Fitting a nanobody to a TfoX N-terminal domain

The surface this nanobody covers is a patch of strands and loops on a TfoX N-terminal domain-containing protein from Alphaproteobacteria. It mixes methionines and aromatic rings with positively charged arginines and lysines.

The target sequence: MAQHNEFAEHAHDMLAAVGAPFDSGTHLRRMCGGQGIFCDGVMFALIADDMLYMKVDAETKQDFLDAGGLPFTYERSGKPREMSYVSLPDDANEDVDALRPWAHKALAVTNRAQARKPARKESRKR

The starting nanobody: EVQLVESGGGLVQTGGSLRLSCTASGSISSFFSMGWYRQVPGTQYELVAGIMSDGRTEYEDSVKGRFTISRDNAKNTLYLQMNSLKPEDTGMYYCAGMLFPDGELSWGQGTQVTVSS

Here is the predicted structure of the unmutated complex.
């Protein structure tokens, strides 16, 4: 039996309680070093060491930092490096209403990233 | 962006071995973590083996002692050595990694592994 992580179950339940689109689209996937949290197949959050981190970009990162979030960091080649994920403010981990705006900010980051990808070329119309 | 291409899948008898390769279009040091995932039709993807940038590895319980993940930075290639294969190991195997710093996931197209009884 895989080791059950109570923190990850709580995080999943909290995100589902936020409402659409998280209530039907949220799933966790084990990844090396932690778990990824996906909405409709796109990763918007991750869990490492019982901490929930939300995906950020240039538009949202400072909002998380101003609220007391800490960047997700790891060591690469002996030096600390930051990923574009920041932890939630303390109150958002236990309060769905507090969590909701942060979850939507993270999802918006994924939507902006998708919009920046080159569109597939359309088939020529007849 | 970094593309991943898997190879080395195929048909093998129970007890046999295969070595999967995953070649990156850029430096594999650009990944925070990399791993092999498998999907049996009708199931979710599961992490089979993973390796972090600091060298730590993780294995799914059912493959421990049989599978070994490794990488060769000079060849920009991730490997999965699969020994003592069982029919339950049959599935599509994907190489994937999380890119630094944006945390984007890059997935390969998959390579089929089929283990006959």
């Amino acid at each position: 039996m895989a080791q059950h992580n109570e923190f990850a179950e709580h995080a999943h339940d909290m995100l589902a309680a936020v409402g659409a689109p998280f209530d039907s689209g949220t799933h966790l996937r084990r990844m090396c070093g932690g778990q990824g949290i996906f909405c409709d197949g796109v990763m918007f959050a991750l869990i490492a060491d019982d901490m929930l981190y939300m995906k950020v970009d240039a538009e949202t990162k400072q909002d998380f930092l101003d609220a007391g979030g800490l960047p997700f960091t790891y060591e690469r080649s002996g030096k600390p490096r930051e990923m574009s994920y920041v932890s939630l403010p303390d109150d958002a981990n236990e309060d769905v209403d507090a969590l909701r705006p942060w979850a939507h900010k993270a999802l918006a980051v994924t939507n902006r990233a998708q919009a920046r990808k080159p569109a597939r070329k359309e088939s020529r119309k007849r | 962006e970094v593309q991943l291409v898997e190879s080395g899948g195929g048909l093998v008898q129970t007890g046999g071995s295969l070595r999967l390769s995953c070649t990156a279009s850029g430096s594999i040091s650009s990944f925070f973590s990399m791993g092999w995932y498998r999907q049996v039709p009708g199931t979710q993807y599961e992490l089979v083996a993973g390796i972090m940038s600091d060298g730590r590895t993780e294995y799914e319980d059912s493959v421990k002692g049989r599978f070994t993940i490794s990488r060769d930075n000079a060849k920009n290639t991730l490997y999965l050595q699969m020994n003592s294969l069982k029919p339950e190991d049959t599935g599509m195997y994907y190489c994937a990694g999380m890119l630094f710093p944006d945390g984007e996931l890059s997935w390969g197209q998959g390579t089929q592994v089929t283990v006959s009884s």

All structures and binding outcomes here are computed, not measured. Residues are numbered sequentially along each chain, without an antibody scheme, and CDR1 to CDR3 are the nanobody's binding loops. Each round is compared with the parent sequence, meaning the best design so far.

Q: Does L105V make this nanobody a weaker binder of the target?

A: No, predicted binding is about the same. Leu105 in CDR3 rests against the target's Met31, Phe38 and Met43, while the shorter valine only grazes the methionines. The salt bridge from binder Glu104 to target Lys55 also disappears, with no evident cost. The parent sequence stays.

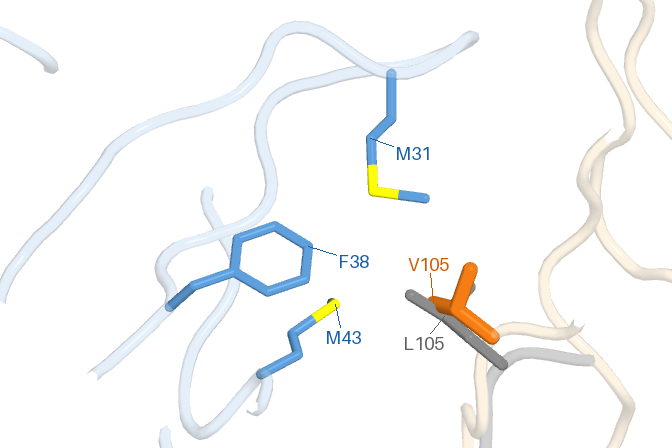
L105V beside target Met31, Phe38 and Met43, with the old side chain gray, the new one orange and target residues blue. Throughout, dashed lines are the polar contacts of just the one model drawn; a bond that most other predictions lack is treated as absent in the text.

Q: I'm tempted to drop F32L. Would that mean missing a better binder?

A: No, it is predicted to bind about as well, and is not adopted. Phe32 in CDR1 lies against the target's Phe72, Tyr74 and Met83. Leucine gives up Phe72 but keeps the others, suggesting that an aromatic ring is optional here.

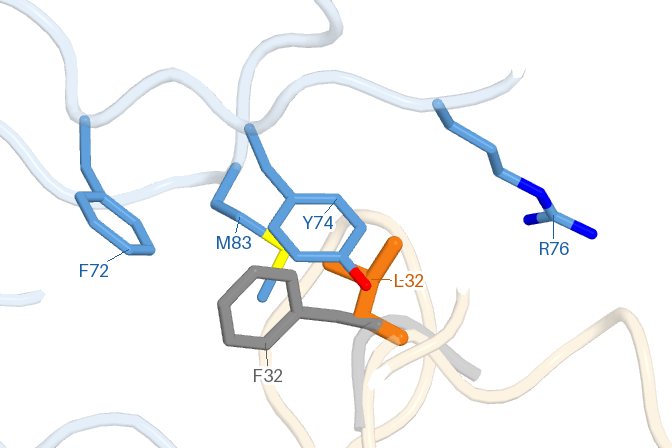
F32L with target Phe72, Tyr74, Arg76 and Met83.

Q: Is the S29K variant a gain or a loss for binding?

A: Seemingly neither in the model, so serine stays. Ser29 in CDR1 hydrogen-bonds to target Arg76 through both backbone and side chain. Lysine keeps only the backbone bond, which may be all this spot needs.

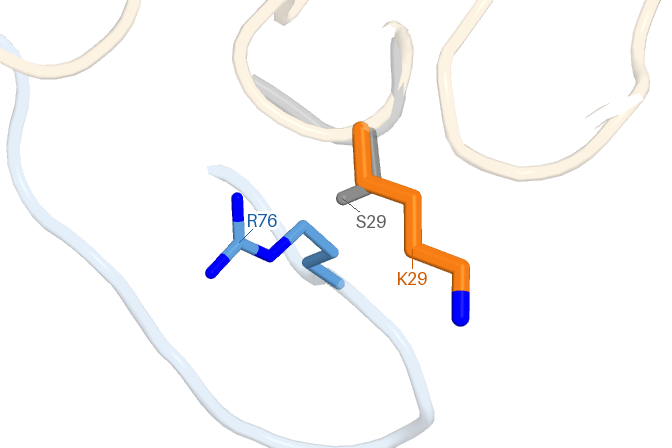
S29K beside target Arg76.

Q: If the parent sequence acquires F32W, which direction does binding move?

A: Probably nowhere, as the prediction stays flat. The larger ring keeps phenylalanine's partners and reaches target Gly33, while binder Ser33 gains packing and a hydrogen bond with target Cys32. The extra contact brings no clear benefit, and tryptophan is left behind.

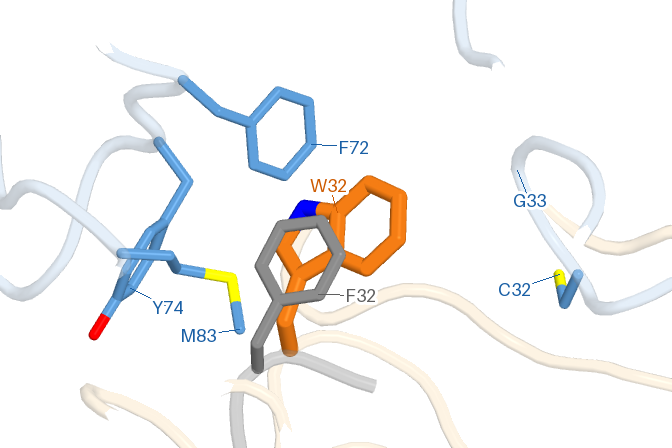
F32W among target Cys32, Gly33, Phe72, Tyr74 and Met83.

Q: What happens to binding in the G103Y variant?

A: It is predicted to go down. Gly103 in CDR3 only brushes target Met83 and Tyr85. Tyrosine presses against both and Ser84, and hydrogen-bonds to the backbone of target Glu82. Binder Glu104 loses its salt bridge, but that also happens harmlessly with L105V, so the contacts don't explain the decline. The loop may need the small size or flexibility of glycine, which stays.

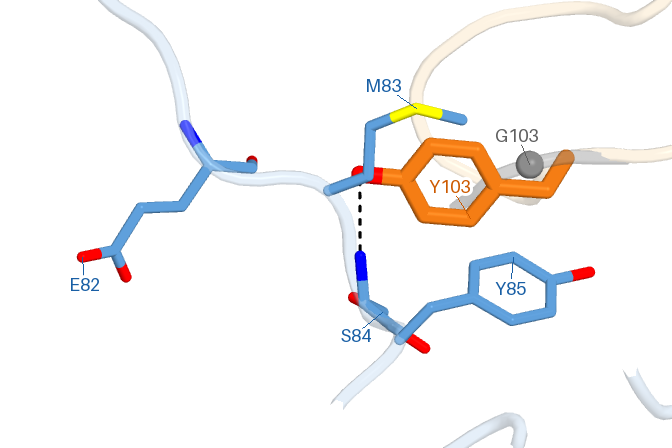
G103Y with target Glu82, Met83, Ser84 and Tyr85.

Q: Does S30P+L99Y weaken binding?

A: No, computed binding is essentially unchanged. In CDR1, Ser30 skims target Arg76, and proline skims Tyr74 as well. In CDR3, Leu99 grazes target Met83, while tyrosine finds no lasting partner. Binder Ser33 and Tyr37 gain hydrogen bonds to the target backbone, and Glu104 loses its salt bridge. Neither substitution is kept.

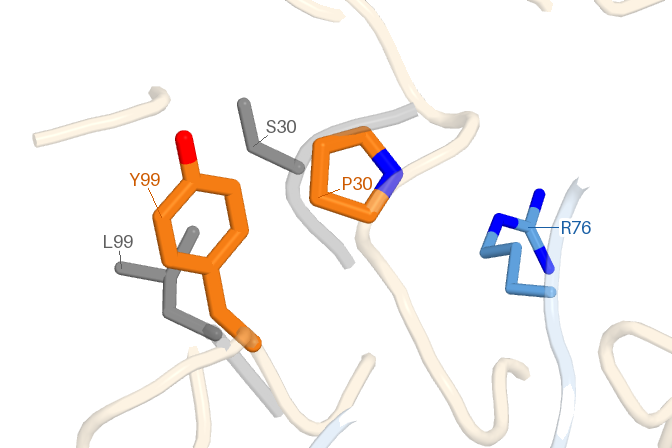
S30P+L99Y, shown with target Arg76.

Q: Would dropping M98L mean missing a better binder?

A: Yes, keep it, as it is predicted to bind better. Met98 in CDR3 sits against target Met43 and Met83, and leucine holds both while adding Met31. A branched, less flexible hydrophobic side chain plausibly fits more snugly among these pliable methionines. M98L joins the parent sequence.

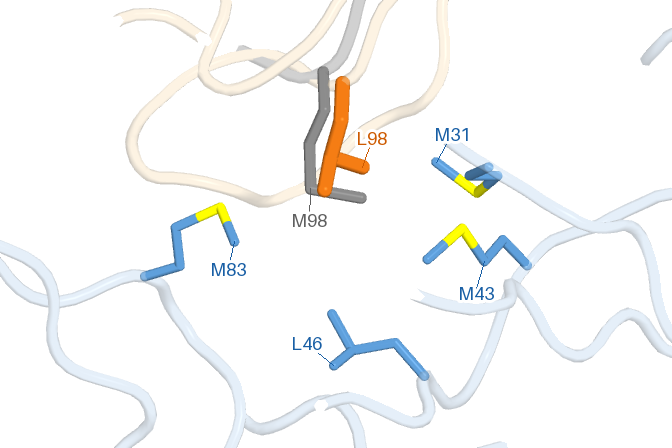
M98L among target Met31, Met43, Leu46 and Met83.

Q: Would you call G50R+E104I a gain or a loss?

A: Seemingly a large loss, by the prediction. In the parent sequence, Gly50 in CDR2 lightly touches target Cys32, and Glu104 in CDR3 now only brushes target Lys55 and Lys117. The variant cannot be placed reliably, so its contacts are unknown. Arginine may crowd the interface, or isoleucine may remove a useful negative charge near the lysines. The effects can't be separated, and both are discarded.

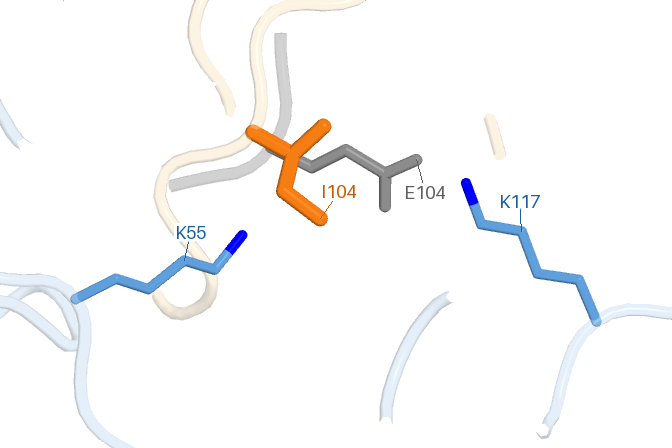
E104I near target Lys55 and Lys117, with the variant laid onto the earlier design's pose.

Q: Suppose the parent sequence acquires F32P. Which way does binding move?

A: Most likely nowhere, according to the model. Proline keeps target Tyr74 and Met83 but loses Phe72. Binder Ser33, Tyr37 and Ser53 gain hydrogen bonds to the backbone of target Cys32, Arg30 and Glu75, respectively, which may compensate. The parent sequence is unchanged.

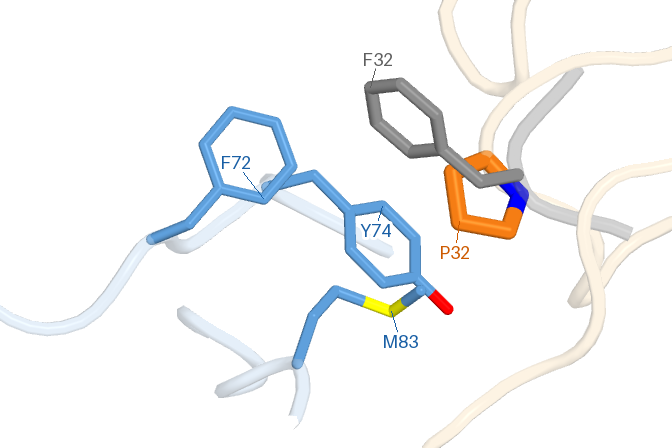
F32P with target Phe72, Tyr74 and Met83.

Q: What happens to binding with S29G+G50V?

A: It is predicted to fall sharply, and the pair is dropped. No trustworthy pose emerges. Glycine removes the CDR1 hydroxyl that bonds to target Arg76, though S29K loses that bond without harm. Valine adds bulk where binder Gly50 approaches target Cys32. Suspicion falls on position 50, also changed in G50R+E104I, but a floppier CDR1 could contribute.

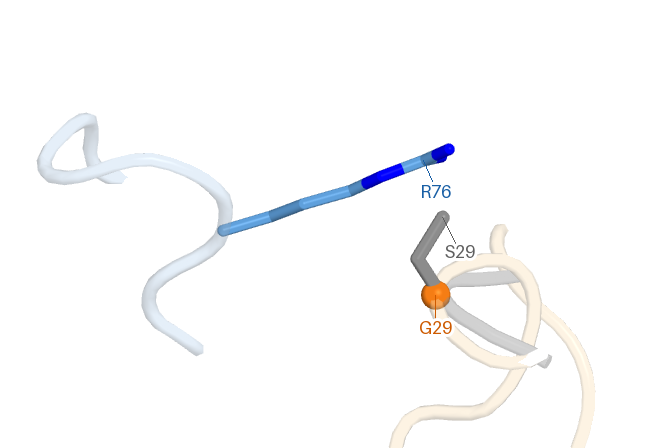
S29G beside target Arg76.

Q: Does L105R make the nanobody a weaker binder?

A: Yes, far weaker in the prediction, with no dependable placement on the target. Binder Leu105 leans on target Phe38 in the current parent sequence. Arginine would push a long, charged side chain into that oily patch, near the target's own Arg29 and Arg30, which probably explains the result. It is not kept.

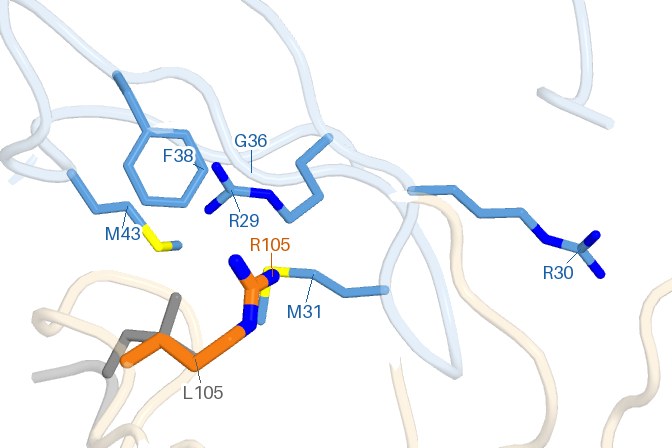
L105R laid onto the earlier design's pose, with target Arg29, Arg30, Met31, Gly36, Phe38 and Met43.

Q: I'm tempted to skip F32S. Would I miss a better binder?

A: No, it is expected to bind about the same, so it is set aside. Even small, polar serine keeps contact with target Tyr74 and Met83, though not Phe72, and binder Ser53 gains a hydrogen bond to the backbone of target Glu75. Binder position 32 looks very tolerant.

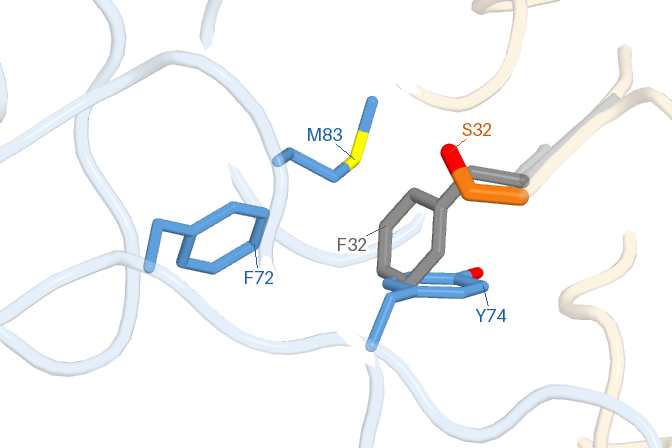
F32S with target Phe72, Tyr74 and Met83.

Q: In your view, is L98E a gain or a loss?

A: Seemingly a heavy loss of predicted binding. Binder Leu98 nestles among target Met31, Met43 and Met83, while the glutamate variant has no convincing pose. Burying a charge among methionines would strip away its water without supplying a counter-charge, a likely cause. Leucine stays.

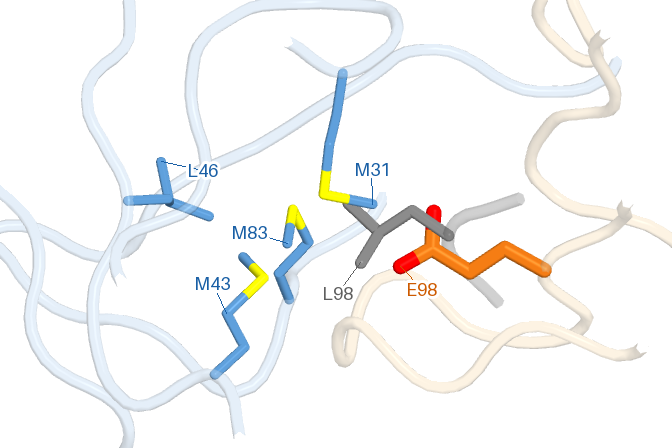
L98E among target Met31, Met43, Leu46 and Met83.

Q: If the parent sequence acquires F32L+L105V, where does binding go?

A: Upward, the model suggests. Binder Leu32 keeps target Tyr74 and Met83 and lets go of Phe72. Binder Val105 meets target Phe38 and Met43, where leucine meets just Phe38. Binder Ser33 and Tyr37 also gain hydrogen bonds to the target backbone. Each substitution alone is neutral in the starting design, so the gain may depend on their pairing or on Leu98 now being present. Both enter the parent sequence.

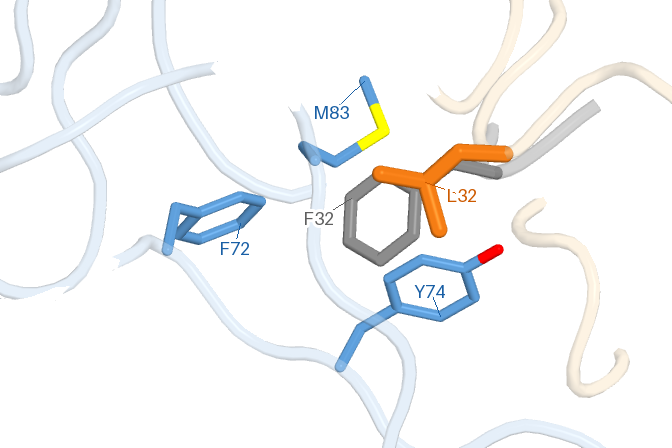
F32L with target Phe72, Tyr74 and Met83.

Q: What happens to binding in the F100I variant?

A: It is predicted to go up, and the substitution is kept. Phe100 in CDR3 lies against target Arg76, Arg81 and Met83, whereas isoleucine settles on Tyr74 and Arg76. Binder Leu32 now reaches target Phe72, binder Ser29 regains its side-chain bond to target Arg76, and the backbone of binder Asp102 bonds to target Lys55, although binder Leu98 loses target Met43. The more compact side chain may let CDR1 and CDR3 reseat together.

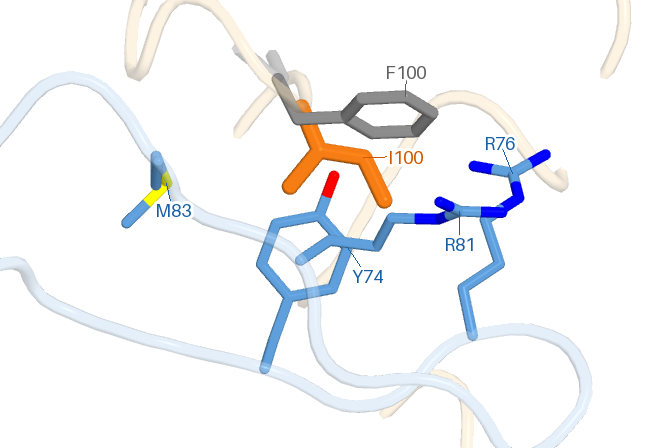
F100I with target Tyr74, Arg76, Arg81 and Met83.

The best design overall carries F32L+M98L+F100I+L105V. It is predicted to bind far better than the start, and its interface is modelled with confidence.

Its sequence: EVQLVESGGGLVQTGGSLRLSCTASGSISSFLSMGWYRQVPGTQYELVAGIMSDGRTEYEDSVKGRFTISRDNAKNTLYLQMNSLKPEDTGMYYCAGLLIPDGEVSWGQGTQVTVSS

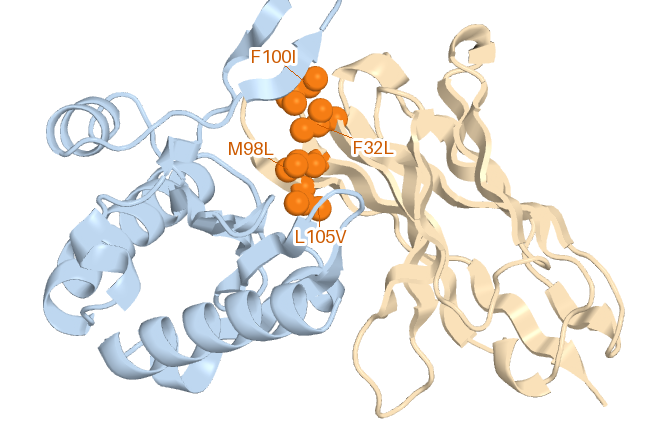
The whole final complex, with the target pale blue, the binder pale orange and side chains that differ from the start as orange spheres.

What does this target want from a binder? The predictions favor compact, branched hydrophobic side chains in CDR3: Leu98 against target Met83, Ile100 against Tyr74 and Arg76, and Val105, adopted together with Leu32, against Phe38 and Met43. Binder position 32 faces the target's Phe72, Tyr74 and Met83 but accepts side chains from serine to tryptophan.

Polar contacts surround that core. Binder Glu58 and Glu104 form salt bridges with target Arg30 and Lys117, binder Ser29 bonds to target Arg76, and the CDR3 backbone from Pro101 to Gly103 bonds to target Ser84, Lys55 and Tyr85. The binder's Tyr37, Leu47 and Met52 cover the target stretch from Arg29 to Cys32, though they, like Glu58, go untested.

The predictions argue against glutamate at binder position 98 and arginine at 105, and by inference against any charge on the methionine-rich patch. They favor glycine over tyrosine at 103 and, less certainly, leaving Gly50 alone. On this surface, added bulk and extra contacts do not by themselves improve predicted binding.